Designing a minibinder against ribosomal protein S17

The target is the 30S ribosomal protein S17 from an archaeon of the DPANN group, a component of the small ribosomal subunit. The sequence used here may represent a single domain.

Target sequence: METKYIPRGSFLVGKITKMKSAKTAVVEREIVHFVKKYERYKKVKSRIVVHIPDEIKVEVGDIVRIGETRKISKTKNFIIVSKVKGDSE

The site lies mostly on beta strands, where hydrophobic side chains and exposed backbone sit among many lysines and arginines. The binder is a helical protein of 91 residues.

Starting binder sequence: MDDEDYLTAAEFLKILISEIEEFKKRNPQAAPIADKIIEFVKSGFYSYEEAEELIEYVIENGKDLSDDDFITLIHMAQDIKVLAEIAEEED

The two are predicted to dock like this:
Amino acid sequence: METKYIPRGSFLVGKITKMKSAKTAVVEREIVHFVKKYERYKKVKSRIVVHIPDEIKVEVGDIVRIGETRKISKTKNFIIVSKVKGDSE
Amino acid sequence: MDDEDYLTAAEFLKILISEIEEFKKRNPQAAPIADKIIEFVKSGFYSYEEAEELIEYVIENGKDLSDDDFITLIHMAQDIKVLAEIAEEED
């Protein structure tokens, strides 16, 4: 996989809370984001739908690293980069 | 109240350190990693790359922790990275 479209500021770690399909998972994380209207930071819980590459095996509960990439589908533009901790040890 | 939920960078970092210290009290087995994060924050502003190195440190050194403890430390380190990322992108 070439990194022609390098993720910028979207490289995060989160926990898989749902397997939507063999190639799609939901990753939940807490993030801080900058609210430009108030020029302030706010911590929020976020859920992101991510693509599962064929070479990476994951299940609900696994902690994974995700990165933004080219749109894989109309609603999916993040991909699992690696598993960092999980029950499959 | 929405206005009270919003924080400056300095306010956020102060709360983060307090949360890390409370985490450390409840999880003495994670104290070395928590202290690393505290020292990182107290030493000043960081580049995006340095903040990513902190996250990698947690990943490499936190594998013996419970999943709950591990993700908690990861979130703390990720918050630092987000602040560094925004500083680089805003100005």

All structures and outcomes described here are model predictions, and none has been checked by experiment. Each candidate adds one mutation to the best design so far and is compared with that design.

What happens when Glu19Gln removes a charge from the binder's first helix? The mutation is predicted to be neutral. Glu19 only grazes the target's Lys43, and glutamine makes no lasting contact, so there seems to be little to lose. The starting design stays.

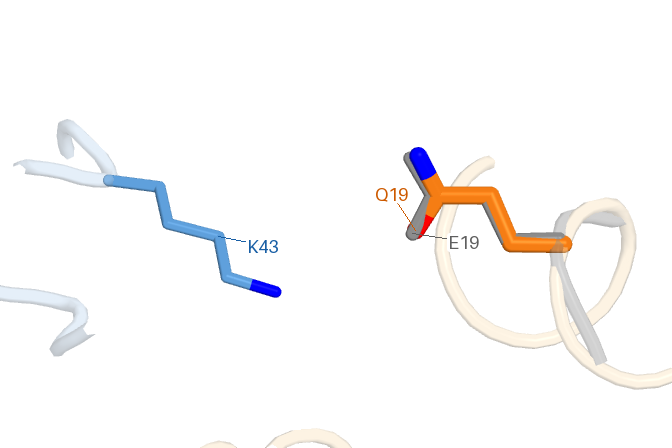
Glu19Gln beside the target's Lys43, with the old side chain in gray, the new one in orange and target residues in blue. Here and below, any dashes link polar atoms that lie close in one sampled model; a bond that most other predictions lack is treated as absent in the text.

What about reversing a charge in the fourth helix, with Glu85Arg? Predicted affinity hardly moves, and the mutation is set aside. Neither side chain holds a steady contact with the target, which probably leaves the sign of the charge unimportant here.

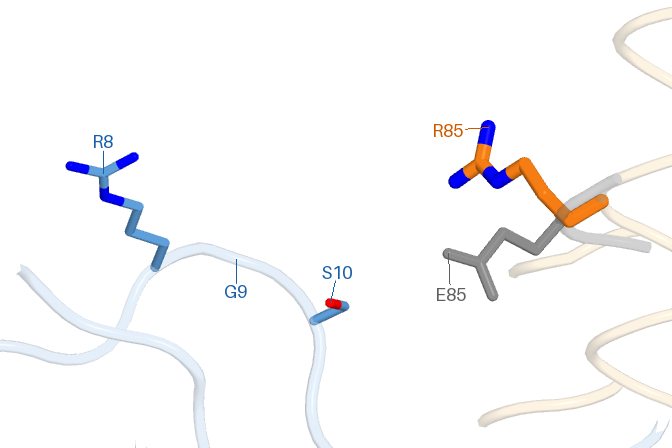
Glu85Arg with the target's Arg8, Gly9 and Ser10.

How does a larger hydrophobic group fare in the same helix, with Ile71Phe? This candidate underperforms in silico and is dropped. Ile71 rests against the target's Gly14 and Ile63, while phenylalanine keeps those partners and also reaches Lys15 and Arg29. The added contacts do not explain the decline, though a rigid ring may fit less comfortably over the strand than isoleucine does.

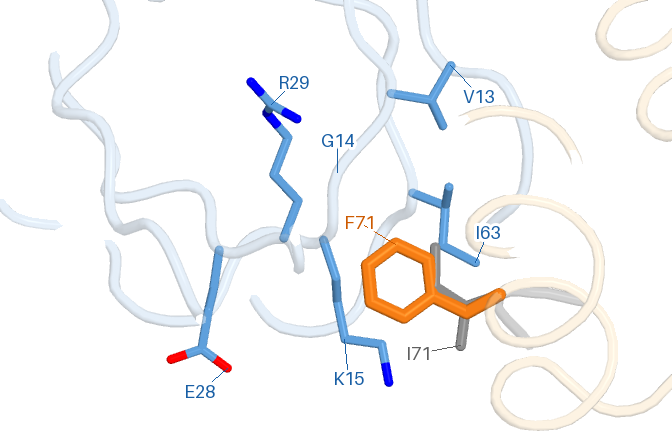
Ile71Phe among the target's Val13, Gly14, Lys15, Glu28, Arg29 and Ile63.

What does Tyr6Phe do in the binder's N-terminal loop? It is predicted to be tolerated, without a gain, so tyrosine stays. Both rings lie against the target's Tyr38, Arg40 and Lys42, suggesting that the hydroxyl contributes little.

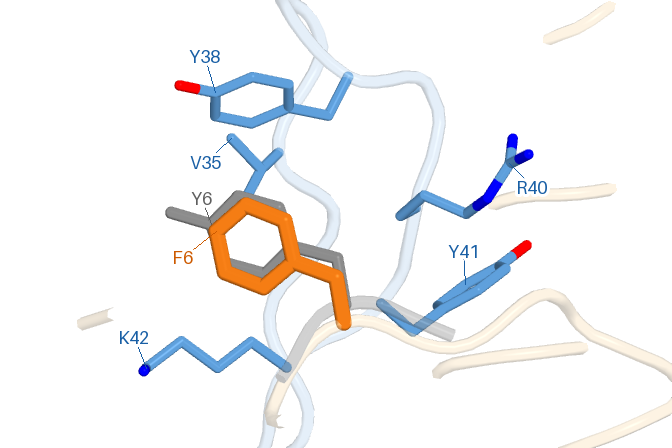
Tyr6Phe with the target's Val35, Tyr38, Arg40, Tyr41 and Lys42.

And the next residue along, with Leu7Tyr? Predicted affinity rises, and this candidate becomes the best design so far. Position 7 makes the same backbone-to-backbone hydrogen bond with the target's Tyr41 before and after. The gains appear elsewhere: the binder's Phe12 meets the target's Lys43, its Tyr48 meets Ser10, and its Asp79 hydrogen-bonds to the backbone of Val32. The tyrosine may therefore act indirectly, by adjusting how the binder sits.

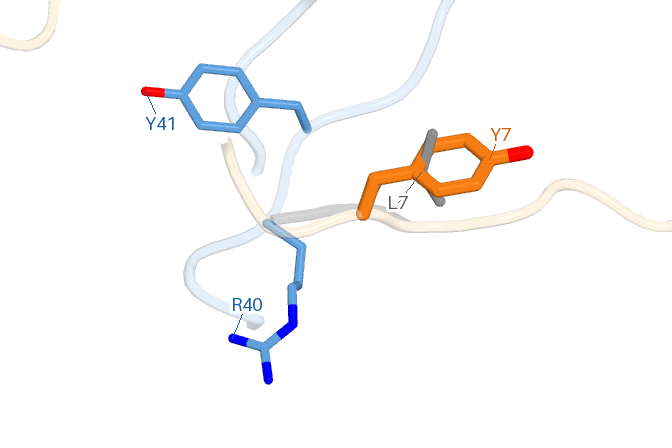
Leu7Tyr next to the target's Arg40 and Tyr41.

What if Gln78Ile makes the middle of the fourth helix more hydrophobic? The mutation is predicted to be deleterious and is not kept. Gln78 both touches the target's Val13 and hydrogen-bonds to its backbone, whereas isoleucine can only touch it. The binder's His75 and Asp79 also lose their hydrogen bonds to the target backbone, and its Ile86 leaves the target's Phe34. An exposed strand edge offers polar groups, and covering them without supplying a partner is likely to be costly.

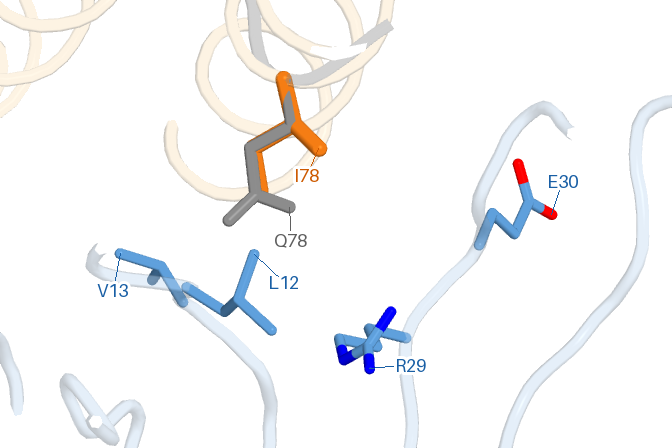
Gln78Ile with the target's Leu12, Val13, Arg29 and Glu30.

How does Leu65Tyr fare in the loop leading into the fourth helix? Predicted affinity falls, so leucine stays. Either residue hydrogen-bonds through its backbone to the target's Lys85, but the binder's His75 loses its bond to the backbone of the target's Glu30. The local contacts do not account for this, although the larger ring might disturb the binder's own packing.

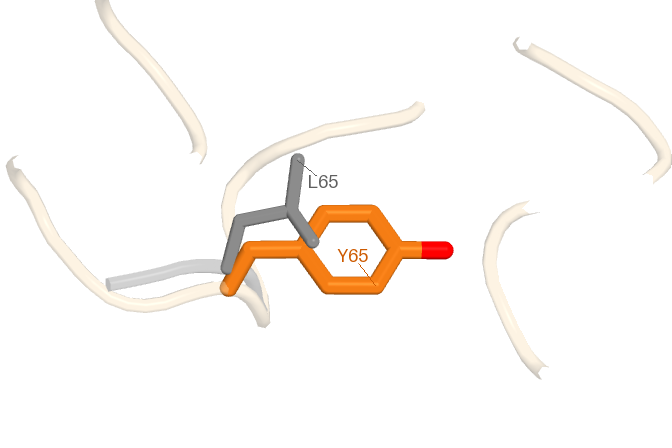
Leu65Tyr, with no target residue near enough to be drawn.

What follows when Tyr6Glu replaces a ring with an acid? The change is predicted to be neutral and is not adopted. In the best design so far, Tyr6 touches the target's Val35, Tyr38, Arg40 and Lys42, and glutamate retains only the basic pair. The binder's Glu11 gains a salt bridge to the target's Arg40 while its Thr8 loses contact there, and other contacts shift both ways. Perhaps a negative charge near these basic residues offsets the lost ring.

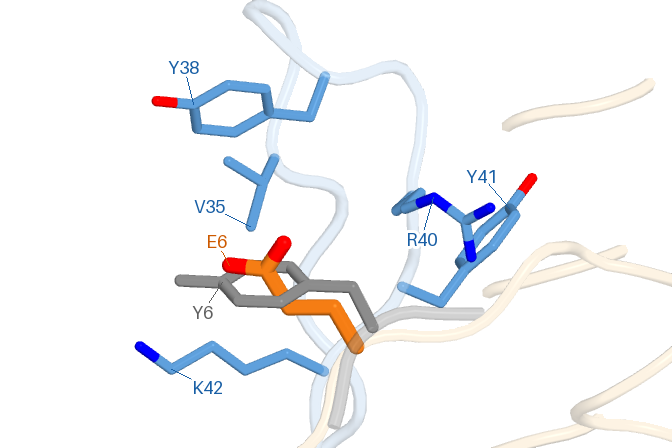
Tyr6Glu with the target's Val35, Tyr38, Arg40, Tyr41 and Lys42.

What does a charge reversal do in the third helix, with Glu56Arg? It is predicted to be damaging, and glutamate stays. Glu56 forms a salt bridge with the target's Arg65. Arginine reaches the target's Phe11 but puts a positive charge beside Arg65, and the binder's Tyr48 loses its hold on the target's Ser10. Trading attraction for repulsion is the likely cause.

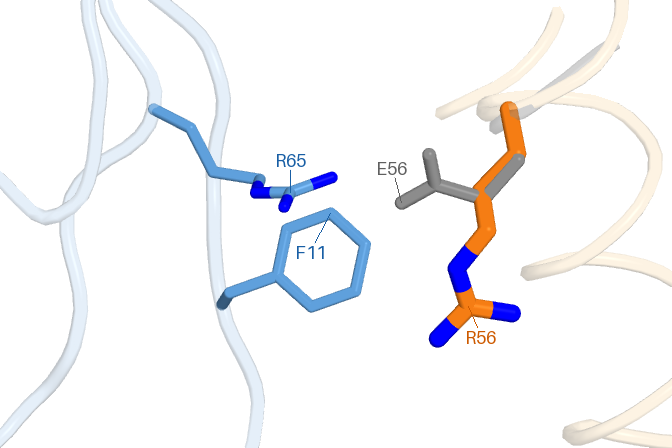
Glu56Arg with the target's Phe11 and Arg65.

And a similar reversal one turn away, Glu52Lys? This one is predicted to be tolerated, though it earns no place in the design. Glu52 merely brushes the target's Ser10 and Phe11, and lysine brushes Ser10 alone. The binder's Phe12 and Tyr48 give up some contact, at no evident cost. Unlike Glu56, this glutamate has no salt bridge with the target to lose.

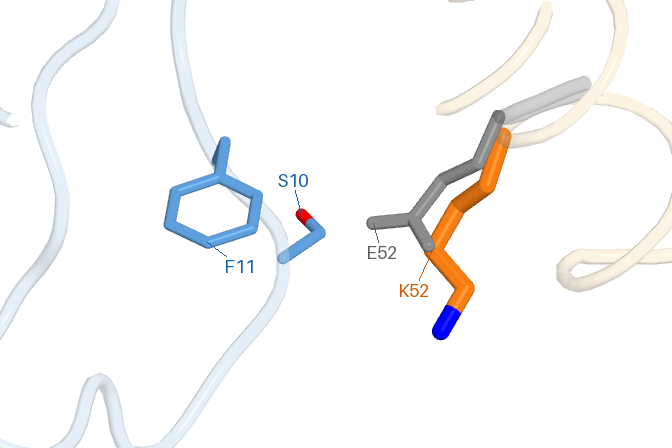
Glu52Lys near the target's Ser10 and Phe11.

What does Asp3Tyr do near the binder's N terminus? The candidate outperforms in silico, and Tyr3 is carried forward alongside Tyr7. Aspartate has no stable contact with the target, whereas tyrosine hydrogen-bonds to the target's Glu30 and lies against Lys43. It plausibly suits this spot because its ring can cover the hydrocarbon part of a lysine while its hydroxyl finds a polar partner.

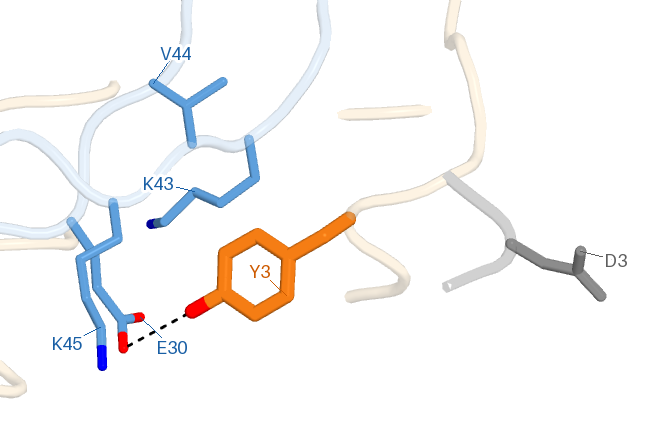
Asp3Tyr with the target's Glu30, Lys43, Val44 and Lys45, the old binder overlaid on the new pose.

How does Asp79Met, in the fourth helix, compare? Predicted affinity decreases, and aspartate is retained. Asp79 sits against the target's Val32 and Lys43, with a hydrogen bond to the backbone of the former and a salt bridge to the latter. Methionine spreads across Glu30, Ile31, Val32 and Lys43 but makes neither polar interaction. The binder's Glu19 picks up a salt bridge to Lys43, yet its His75, Val82 and Ile86 all lose contacts. As at position 78, hydrophobic contact appears to be a poor substitute for bonding to the strand.

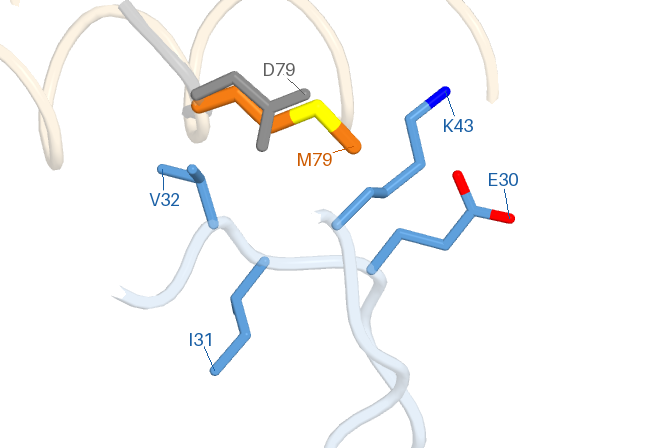
Asp79Met with the target's Glu30, Ile31, Val32 and Lys43.

What happens when Phe70Trp enlarges a ring early in that helix? Predicted affinity falls sharply, and the candidate is discarded. Phe70 nestles against the target's Ile63, Val84 and Lys85, and tryptophan no longer contacts Ile63. The binder's Leu65 loses its hydrogen bond to the target's Lys85, and its His75 switches from the target's Glu30 to the backbone of Val13. The indole seems too bulky to settle here without displacing its neighbors.

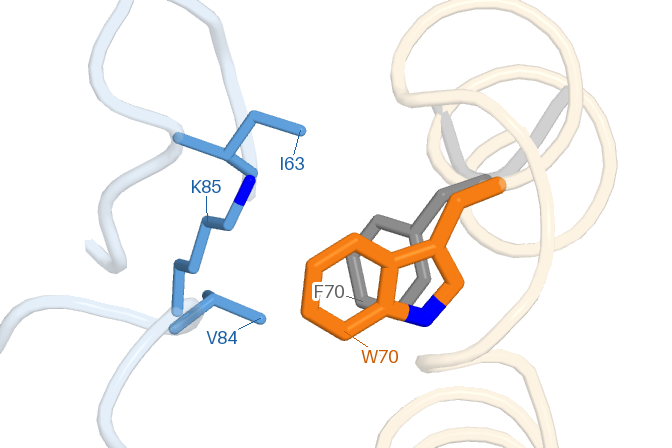
Phe70Trp against the target's Ile63, Val84 and Lys85.

What about lengthening an acid in the N-terminal loop, with Asp5Glu? Predicted affinity is essentially unchanged, and aspartate stays. Both residues only skim the target's Tyr41 and Lys42, so the extra methylene apparently finds nothing useful.

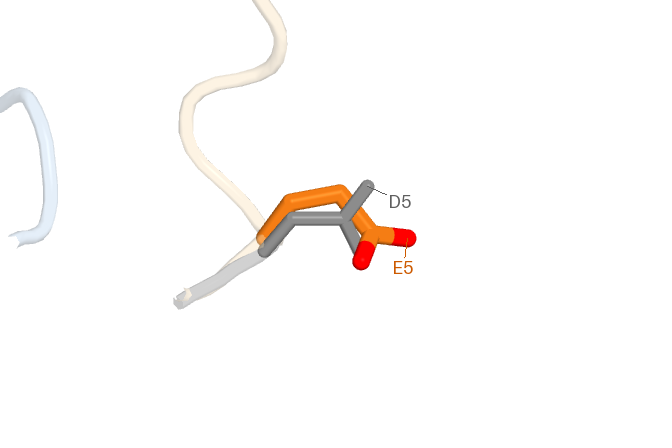
Asp5Glu, with no target residue close enough to appear.

How does His75Asn play out in the fourth helix? It is predicted to be beneficial and joins Tyr3 and Tyr7 in the best design so far. His75 touches the target's Arg29 and Glu30 and hydrogen-bonds to the Glu30 backbone, while asparagine simply rests against Glu30. However, the binder's Gln78 now hydrogen-bonds to the target's Arg29, and its Glu56 meets Phe11. The smaller side chain may leave room for Arg29 and Gln78 to pair, evidently making the histidine's own bond dispensable.

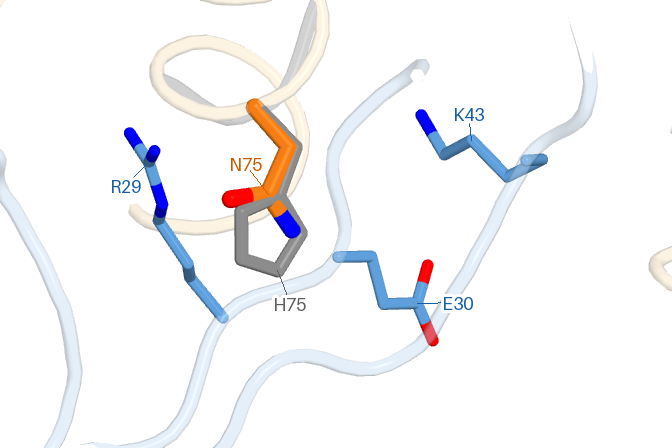
His75Asn with the target's Arg29, Glu30 and Lys43.

What does a smaller side chain do at position 70, with Phe70Leu? The mutation is predicted to be neutral, so phenylalanine remains. Leucine keeps the target's Ile63 and Lys85 but gives up Val84. The binder's Ile59, Asp67 and Leu83 gain contacts with the target's Arg65, Ile63 and Val32, respectively, while its Ile55 leaves Phe11. Taken with the tryptophan result, this suggests that the patch accommodates a smaller residue more readily than a larger one.

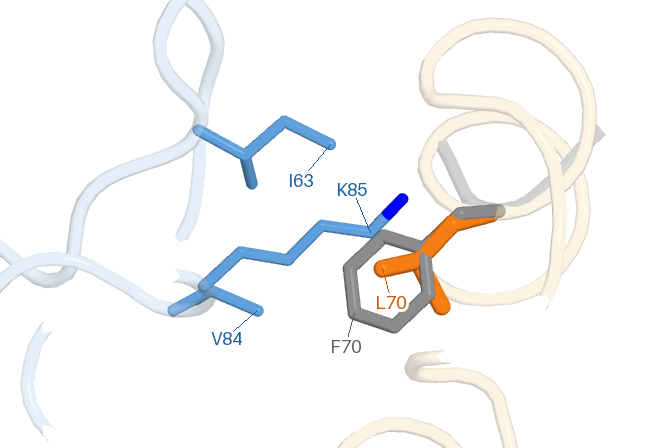
Phe70Leu against the target's Ile63, Val84 and Lys85.

And an aromatic ring in the third helix, with Glu52Tyr? It is predicted to be strongly deleterious and is rejected. Where glutamate just brushes the target's Ser10, tyrosine presses against Gly9, Ser10 and Phe11. Hydrogen bonds vanish between the binder's Tyr48 and the target's Ser10, between Gln78 and Arg29, and between Lys81 and the Phe11 backbone. Since flexible lysine is tolerated here, the likely problem is a rigid ring wedging against the target's loop.

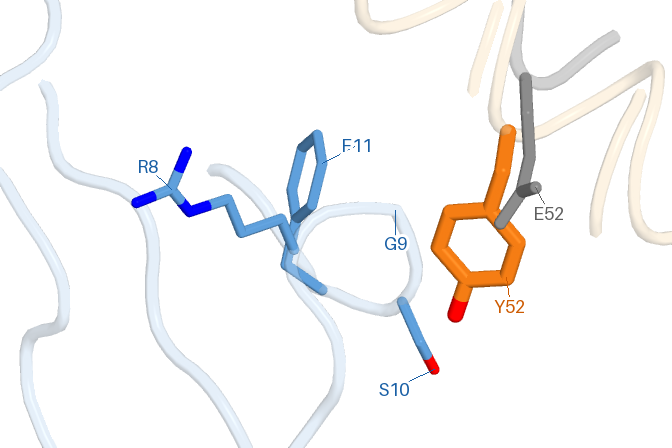
Glu52Tyr with the target's Arg8, Gly9, Ser10 and Phe11.

The best design overall is therefore Asp3Tyr + Leu7Tyr + His75Asn. It far outperforms the starting design in silico, and its interface is predicted with confidence.

Final binder sequence: MDYEDYYTAAEFLKILISEIEEFKKRNPQAAPIADKIIEFVKSGFYSYEEAEELIEYVIENGKDLSDDDFITLINMAQDIKVLAEIAEEED

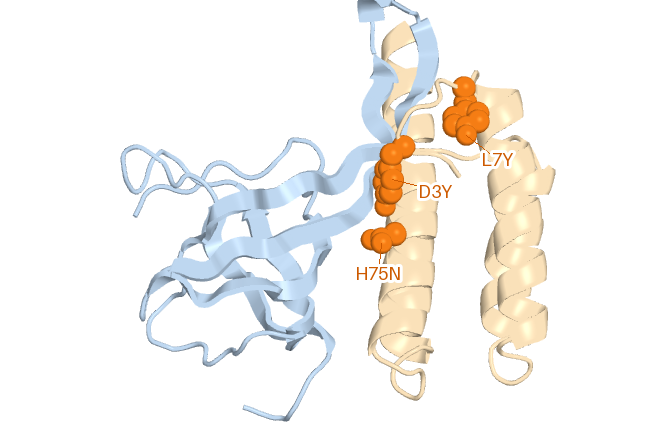
The final complex, with the target in pale blue, the binder in pale orange and the side chains that differ from the start as orange spheres.

For this target, the predictions favor a binder whose fourth helix combines modest hydrophobic groups with polar ones that meet the strand backbone. That means phenylalanine or leucine at binder position 70, isoleucine at 71, and a small amide at 75. Gln78 bonds to the target's Val13 and Arg29, and Asp79 to its Val32 and Lys43. Further along, the binder's Val82, Leu83 and Ile86, none of them varied, cover the patch around the target's Val32, Phe34 and Tyr41.

Around this core, the predictions favor an acid at binder position 56 facing the target's Arg65, a tyrosine at 3 reaching Glu30 and Lys43, and a tyrosine at 7, whose backbone pairs with Tyr41. Binder positions 5, 6, 19 and 85 accept the changes tried. The predictions argue against tryptophan at 70, aromatic rings at 52, 65 and 71, a positive charge at 56, and hydrophobic replacements at 78 and 79, even when the new side chain touches more of the target.